# Editing an antibody Fv against ribosomal protein bS6

The target was small ribosomal subunit protein bS6 from Nitratiruptor sp.

Target sequence: MRHYETLFVLKPTLTDEESKAKFEFIKEVIQNNGGEIVATEDLGVRKLAYPIQKFERGHYYIIYFTAPSHTVLELERIYRITEDVIRFLTIKYETKKDISAWEKMVERAKKLSGQTNSEAKEEANENV

Starting Fv, numbered sequentially along each chain: VH: QVQLQESGPGLVKPSQTLSLTCSFSGFSLSDDDVLVGWIRQPSGKGLEWLAYIDYDDDTEYNPSLKSRLTISKDTSKNQVSLKITSVTAADTAVYFCARIGEYGLGYWGQGTLVTVSS VL: DIQMTQSTSSLSASVGDRVTITCRASQRIGYLLAWYQQKPGKAVKLLIYYAKKLQSGVPSRFSGSGSGTDYTLTISSLQQEDFATYFCQQEFDYVWTFGQGTKLEIK

Backbone model:
Amino acid sequence: MRHYETLFVLKPTLTDEESKAKFEFIKEVIQNNGGEIVATEDLGVRKLAYPIQKFERGHYYIIYFTAPSHTVLELERIYRITEDVIRFLTIKYETKKDISAWEKMVERAKKLSGQTNSEAKEEANENV
Amino acid sequence: QVQLQESGPGLVKPSQTLSLTCSFSGFSLSDDDVLVGWIRQPSGKGLEWLAYIDYDDDTEYNPSLKSRLTISKDTSKNQVSLKITSVTAADTAVYFCARIGEYGLGYWGQGTLVTVSS
Amino acid sequence: DIQMTQSTSSLSASVGDRVTITCRASQRIGYLLAWYQQKPGKAVKLLIYYAKKLQSGVPSRFSGSGSGTDYTLTISSLQQEDFATYFCQQEFDYVWTFGQGTKLEIK
């Protein structure tokens, strides 16, 4: 089991519901192929550094997961055939320093996701 | 073989308009997957992005300079041009054009020095 | 704007050395970072994209690493042709920003 981060960008023309459904689909691809979702981030719709497929904006998501290496092969295959995904990259964390950094980002993402997934705002502890 | 080459005036007086041309070969701006952009480097300083243009004339400008910049293309000549109005000494730099592809700025020209001096 | 900082402006090394050049972003950039090599009188060359992926035609002695806001370019065994200036660039935000550059010089 290796530590991974994957970033992908969806077409800005998807509705919020469509984007969320595609995000859940990508999480299922990871889970169905031996991976475990550890944390996620929804970064929202952002202006791209340059247009991709003529889109000037995209909806950014990040998923932190652990998985065997074959999970990433299938994930990237799915990305390439999924028309709504206009950009993606997956990063493997290998060294002790890298894994420590990954754990810190996961911890931050879990705190933010807990706040964003609640309809009622809850004040997170300090140390953001 | 993808190649880009900048040409410009070398010397421009303050308050004038600086005109630059990027001539390229090995690709066409009619290609859906490529854009051409301009980046400059003042002496002893870092790189600063200026603008890009695609095959559909979609343009983007660095917001800090947008009011002074105009980017345009001539697809029949494989050229992209940049104009900078009301130049000052701060516009003295080496100017680069580059092809923007799927993975960023994969091909650059050699750069052309433009000096703004009275 | 996202500030890209290369804290070392100049670095001296000898052929055969392992060299590490660092780049820090003022916020997270999701590994959307590129490394470029600049030599006087020559076209700038893309080395690494997406923080870790090697551009076609770039020697395997170059590698990229990093996490969050901190990224590095490593040259595992420095060659004579590697003496140049190296820049990072973020591709996360539409306003492209570059590091100030690190000049790698012969010791």

All structures and binding effects described here were computed, not measured.

## VH D56→V/E60→Q

The first variant replaced two acidic residues of CDR-H2 with neutral ones. Their partners were unknown, because the starting design, which served as the initial reference, could not be placed reliably on the target. After VH D56→V/E60→Q, the Fv was predicted to hold the target more loosely than the reference did. Its placement was also uncertain, and the loss could not be assigned to either edit.

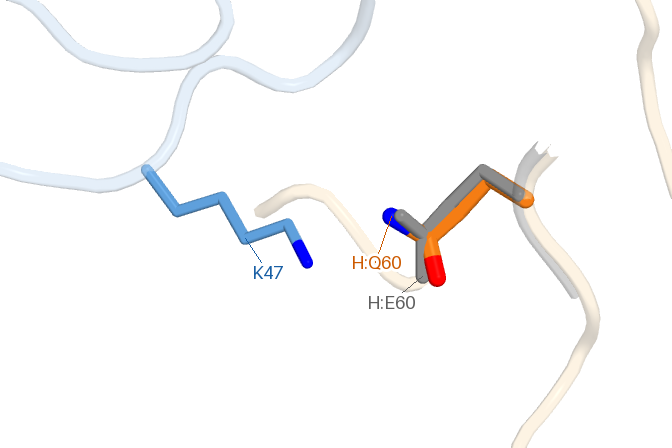
VH E60→Q is shown with target K47, with the old side chain in gray, the new one in orange and the target residue in blue. Dashes in these pictures mark polar contacts in a single prediction; the text goes by what most predictions agree on, which may be fewer bonds.

## VL D93→S

Serine replaced an aspartate of CDR-L3 whose contacts were undefined. In terms of predicted binding, VL D93→S was a step backward from the reference. No dependable structure emerged to explain why.

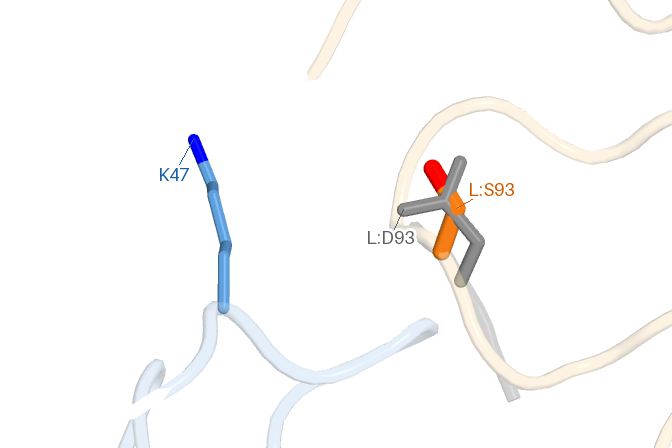
VL D93→S is shown with target K47.

## VH Y103→V

A CDR-H3 tyrosine, also without known partners, became a small, branched valine. With this edit, modelled binding dropped below that of the reference. Whether the ring had met the target or supported its own loop remained unclear.

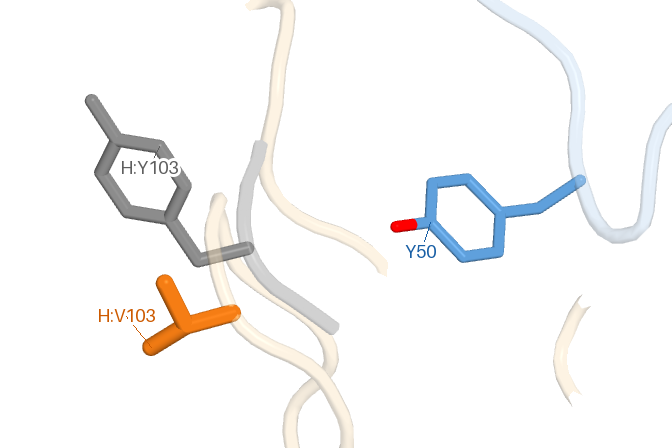
VH Y103→V is shown with target Y50.

## VH Y52→I/D58→R

These edits removed an aromatic ring and reversed a charge in CDR-H2, at positions with no established contacts. The variant was predicted to be about as good a binder as the reference, and it was not kept. Its binding mode stayed unresolved, and the edits could have been individually harmless or have offset each other.

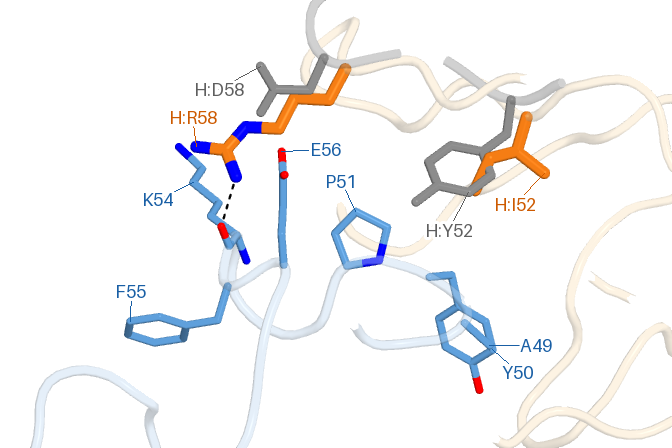
VH Y52→I/D58→R is shown with target A49, Y50, P51, K54, F55 and E56.

## VL Y94→F

This edit took the hydroxyl off a CDR-L3 tyrosine whose surroundings were uncertain. Afterward, the Fv was expected to grip the target less tightly than the reference. The hydroxyl may have been useful, but no partner for it could be identified.

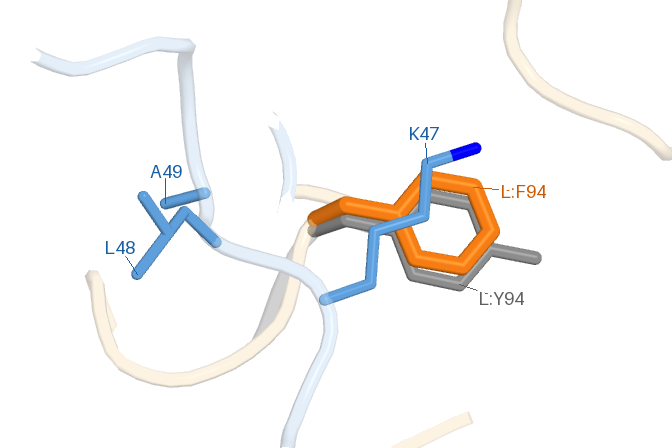
VL Y94→F is shown with target K47, L48 and A49.

## VL D93→W

The aspartate at VL 93, still without defined contacts, became a bulky tryptophan. For computed binding, this was a setback relative to the reference. Neither a small nor a large neutral residue had helped here in the starting design, for reasons the uncertain structures did not reveal.

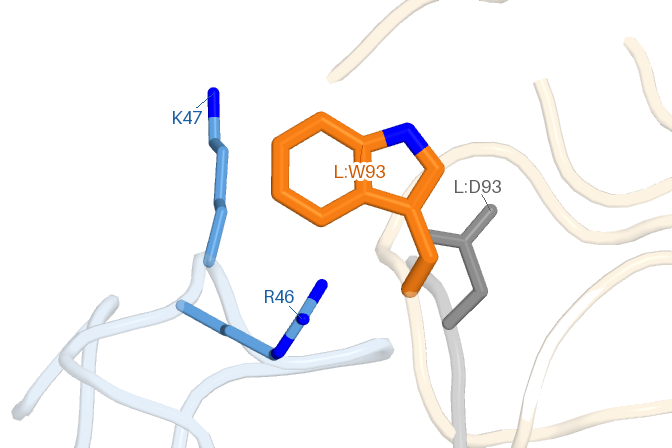
VL D93→W is shown with target R46 and K47.

## VL Y31→N

In CDR-L1, a tyrosine with no assignable contacts gave way to the shorter, polar asparagine. Modelled binding rose, and the variant became the reference.

The Fv now took up a well-defined position, with VL N31 resting against I91 on a target strand. The tyrosine may have been too large to let the loop settle there, although the lack of a reliable earlier structure left this an inference.

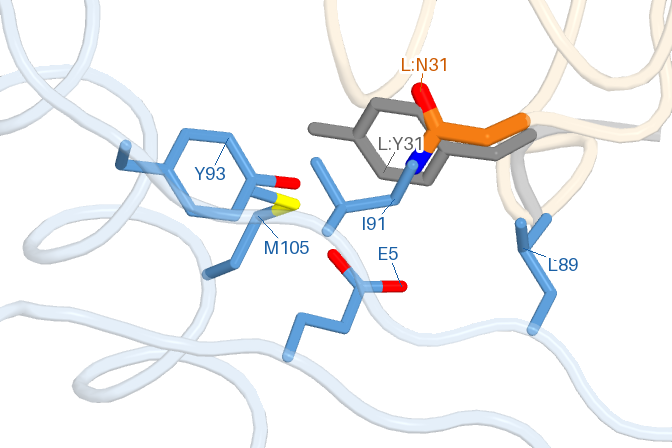
VL Y31→N is shown with target E5, L89, I91, Y93 and M105.

## VH E60→Q

Glutamine replaced VH E60, which formed a salt bridge with target K47 while lying near the like-charged target E56. The variant was computed to be about as good a binder as the reference, which was retained.

VH Q60 only grazed target K47. Elsewhere, a hydrogen bond to target Y50 passed from the VH G104 backbone to VL Q89, VL W96 lost its packing against target A49, and VL gained contacts with target M105 and R108. Relief from repulsion may have balanced the lost salt bridge. The result also cast suspicion on VH D56→V in the first variant, though the backgrounds differed.

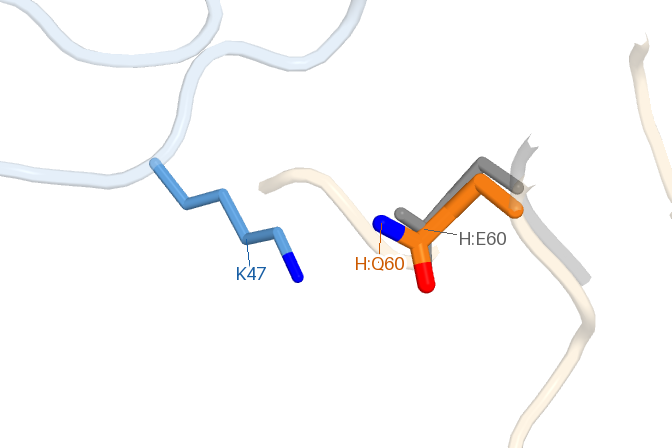
VH E60→Q is shown with target K47.

## VL W96→F

Phenylalanine replaced VL W96 of CDR-L3, which lay against target A49 and hydrogen-bonded to its backbone. After the edit, the Fv was predicted to hold the target more tightly than the reference did, and VL F96 was carried forward.

The new ring kept the packing against target A49 without the hydrogen bond. Meanwhile, VL N31 gained a hydrogen bond to target E5, and VL S67 met target M105. A smaller hydrophobic group probably fitted this target loop well enough to outweigh the lost bond.

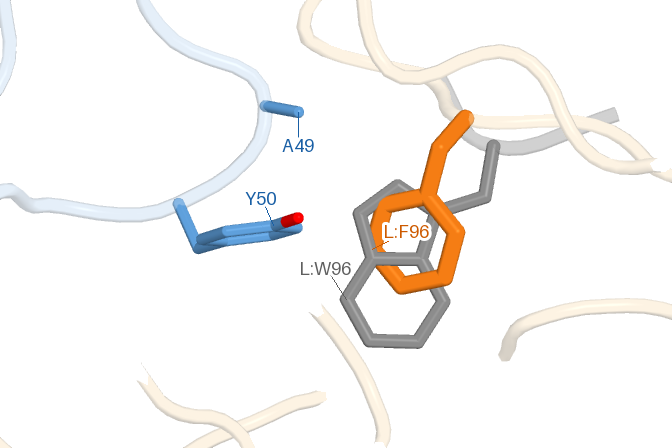
VL W96→F is shown with target A49 and Y50.

## VL G30→F/D93→S

This variant added a ring in CDR-L1 and removed a charge in CDR-L3. VL G30 had only brushed target E5, L7 and L89, and VL D93 had made similarly faint contact with target R46 and A49. In terms of predicted binding, the pair was a large improvement over the reference, and both edits were kept.

VL F30 nestled against target L7, L43 and I62, a hydrophobic patch on the strands, whereas VL S93 merely skimmed target K47, L48 and A49. Hydrogen bonds appeared from VL Y50 and the VL E91 backbone to target R87, and from the VL F92 backbone to target Y60. Among the contacts lost were the bonds from VL N31 to target E5 and from VL K52 to the target K92 backbone.

Covering the hydrophobic patch seemed the likeliest source of the gain, especially as VL D93→S alone had been unfavorable in the starting design. However, no variant isolated VL G30→F, so the credit belonged to the pair.

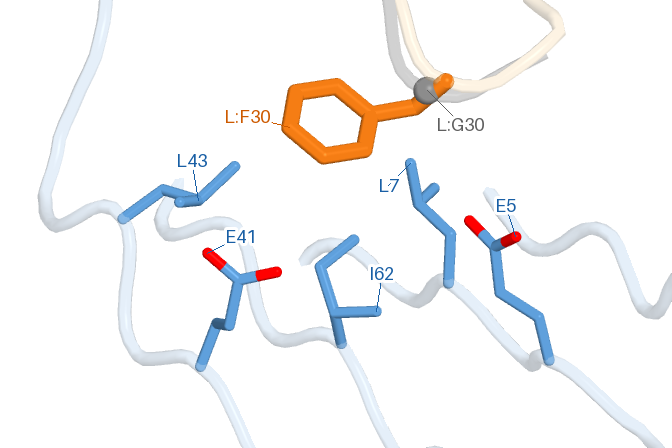
VL G30→F is shown with target E5, L7, E41, L43 and I62.

## VH D33→Q

A longer, neutral glutamine replaced VH D33 of CDR-H1, which made glancing contact with target Q53. Modelled binding held about steady, and the reference stood.

VH Q33 found no lasting partner. VH Y55 and D58 engaged target K54, while the bond between VL Y50 and target R87 disappeared. The position appeared to be peripheral, with the surrounding shifts roughly cancelling.

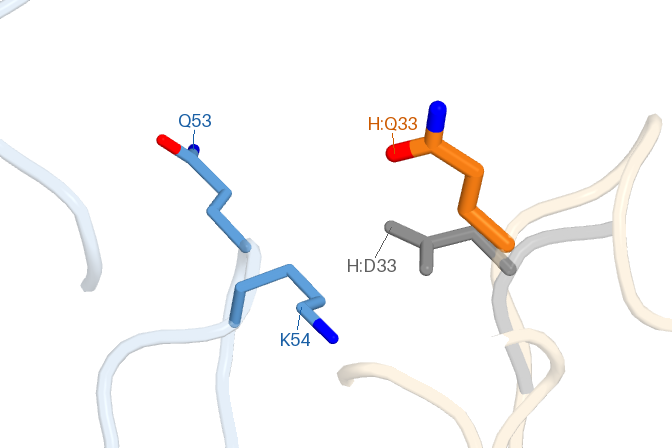
VH D33→Q is shown with target Q53 and K54.

## VH I100→R

Arginine replaced VH I100 of CDR-H3, which packed against target Y50. The variant was predicted to be a far worse binder than the reference and was discarded.

The Fv could no longer be placed with confidence. A long, charged side chain presumably could not fit where isoleucine had offered the tyrosine ring a compact, nonpolar surface.

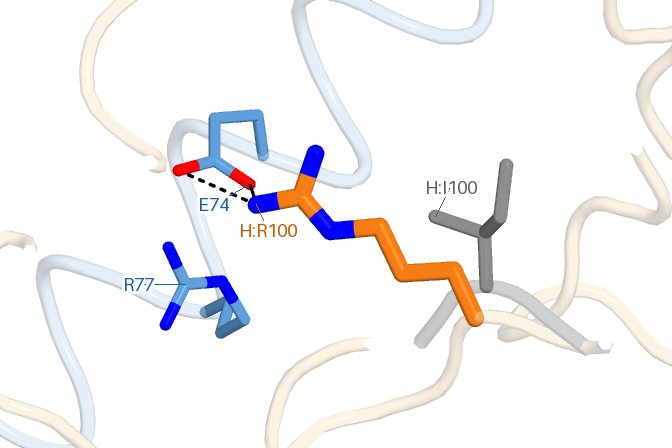
VH I100→R is shown with target E74 and R77, with the old binder laid onto the new pose.

## VH E60→K

This edit reversed the charge of the glutamate that paired with target K47 and sat near target E56. After VH E60→K, the Fv was expected to hold the target far more loosely than the reference, which stayed in place.

VH K60 formed a salt bridge with target E56 instead, and VH D58 gained one with target K54. However, VH L35 left target P51, VL R28 left target R108, and VL Y50 lost its bond to target R87. A positive charge near target K47 may have shifted the interface at a cost the new salt bridges did not repay.

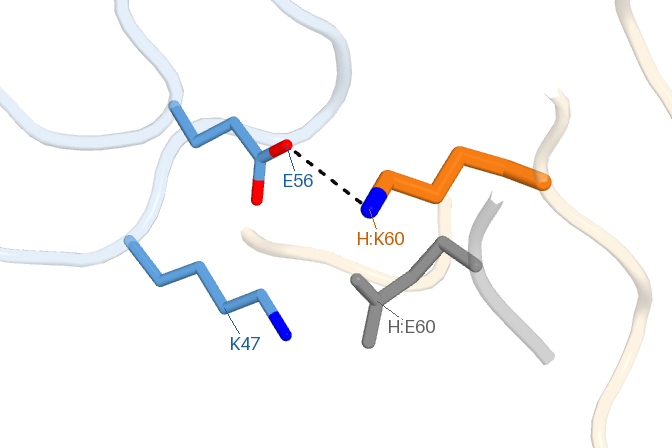
VH E60→K is shown with target K47 and E56.

## VH E60→W

The same glutamate, the partner of target K47, next became tryptophan. In computed binding, this was a step backward from the reference, and the edit was dropped.

VH W60 lay against target P51 and E56 and hydrogen-bonded to the latter. The salt bridge was gone, as was the bond from VL Y50 to target R87. Each of those losses had been tolerated in an earlier variant, so the bulk of the ring was a plausible cause, though the contacts did not settle the matter.

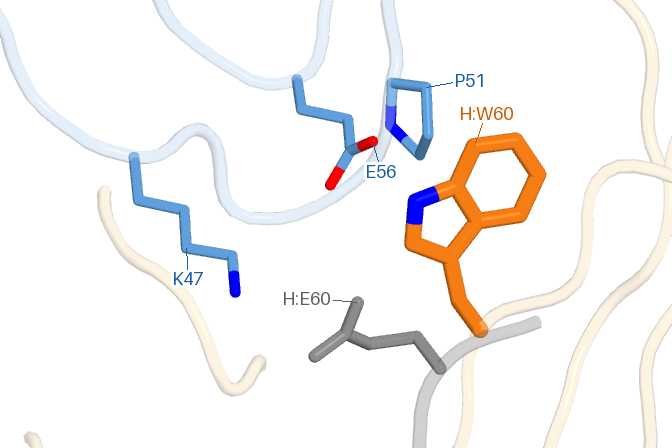
VH E60→W is shown with target K47, P51 and E56.

## VL F96→L

Leucine replaced VL F96, which by now touched both target A49 and Y50. Modelled binding rose slightly, and the variant became the reference.

VL L96 preserved both contacts, and the VH E102 backbone gained a hydrogen bond to target Y50. The trend from tryptophan through phenylalanine to leucine suggested that less bulk here let the target loop sit more comfortably between CDR-L3 and CDR-H3.

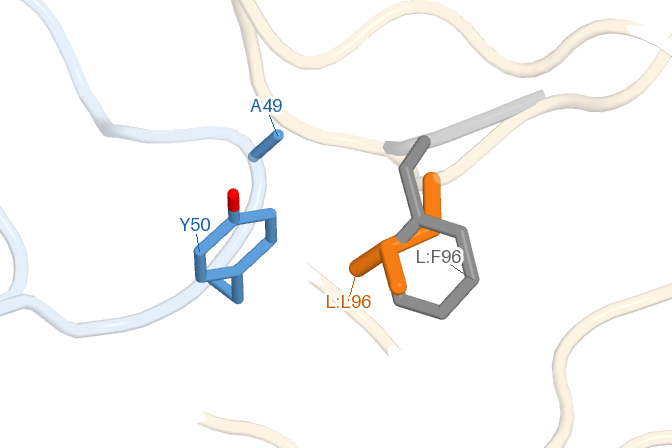
VL F96→L is shown with target A49 and Y50.

## VL G30→F/Y31→N/D93→S/W96→L

The best design carried these four VL edits and an unchanged VH. It was predicted to bind far better than the starting Fv, through a well-defined interface.

Final sequence: VH: QVQLQESGPGLVKPSQTLSLTCSFSGFSLSDDDVLVGWIRQPSGKGLEWLAYIDYDDDTEYNPSLKSRLTISKDTSKNQVSLKITSVTAADTAVYFCARIGEYGLGYWGQGTLVTVSS VL: DIQMTQSTSSLSASVGDRVTITCRASQRIFNLLAWYQQKPGKAVKLLIYYAKKLQSGVPSRFSGSGSGTDYTLTISSLQQEDFATYFCQQEFSYVLTFGQGTKLEIK

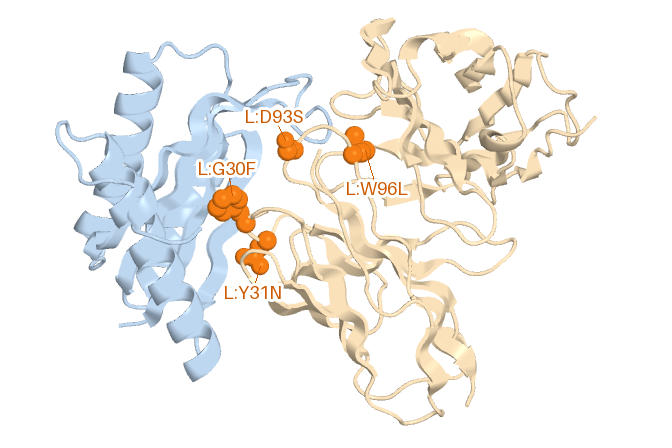
The whole final complex is shown with the target in pale blue, the Fv in pale orange and the side chains that differ from the start as orange spheres.

On the target's strands, the predictions favored hydrophobic cover. An aromatic ring at VL 30, introduced together with VL S93, lay over target L7, L43 and I62, and asparagine was preferred to tyrosine at VL 31, beside target I91. VL L32, Y50, E91 and F92, which were never varied, added packing and hydrogen bonds around target Y60, R87 and L89.

At the target loop bearing A49, Y50 and P51, the predictions favored medium-sized aliphatic side chains: leucine at VL 96 and isoleucine at VH 100. Nearby, VL Y94 paired its backbone with target K47 and L48. VH D56 and E60 offered acids to target K54 and K47, respectively, although glutamine served about as well at VH 60.

The models argued most strongly against arginine at VH 100 and lysine at VH 60, and they also disfavored tryptophan at VH 60 and VL 96. On the less certain evidence of the starting design, they favored keeping the tyrosines at VH 103 and VL 94 and avoiding tryptophan at VL 93.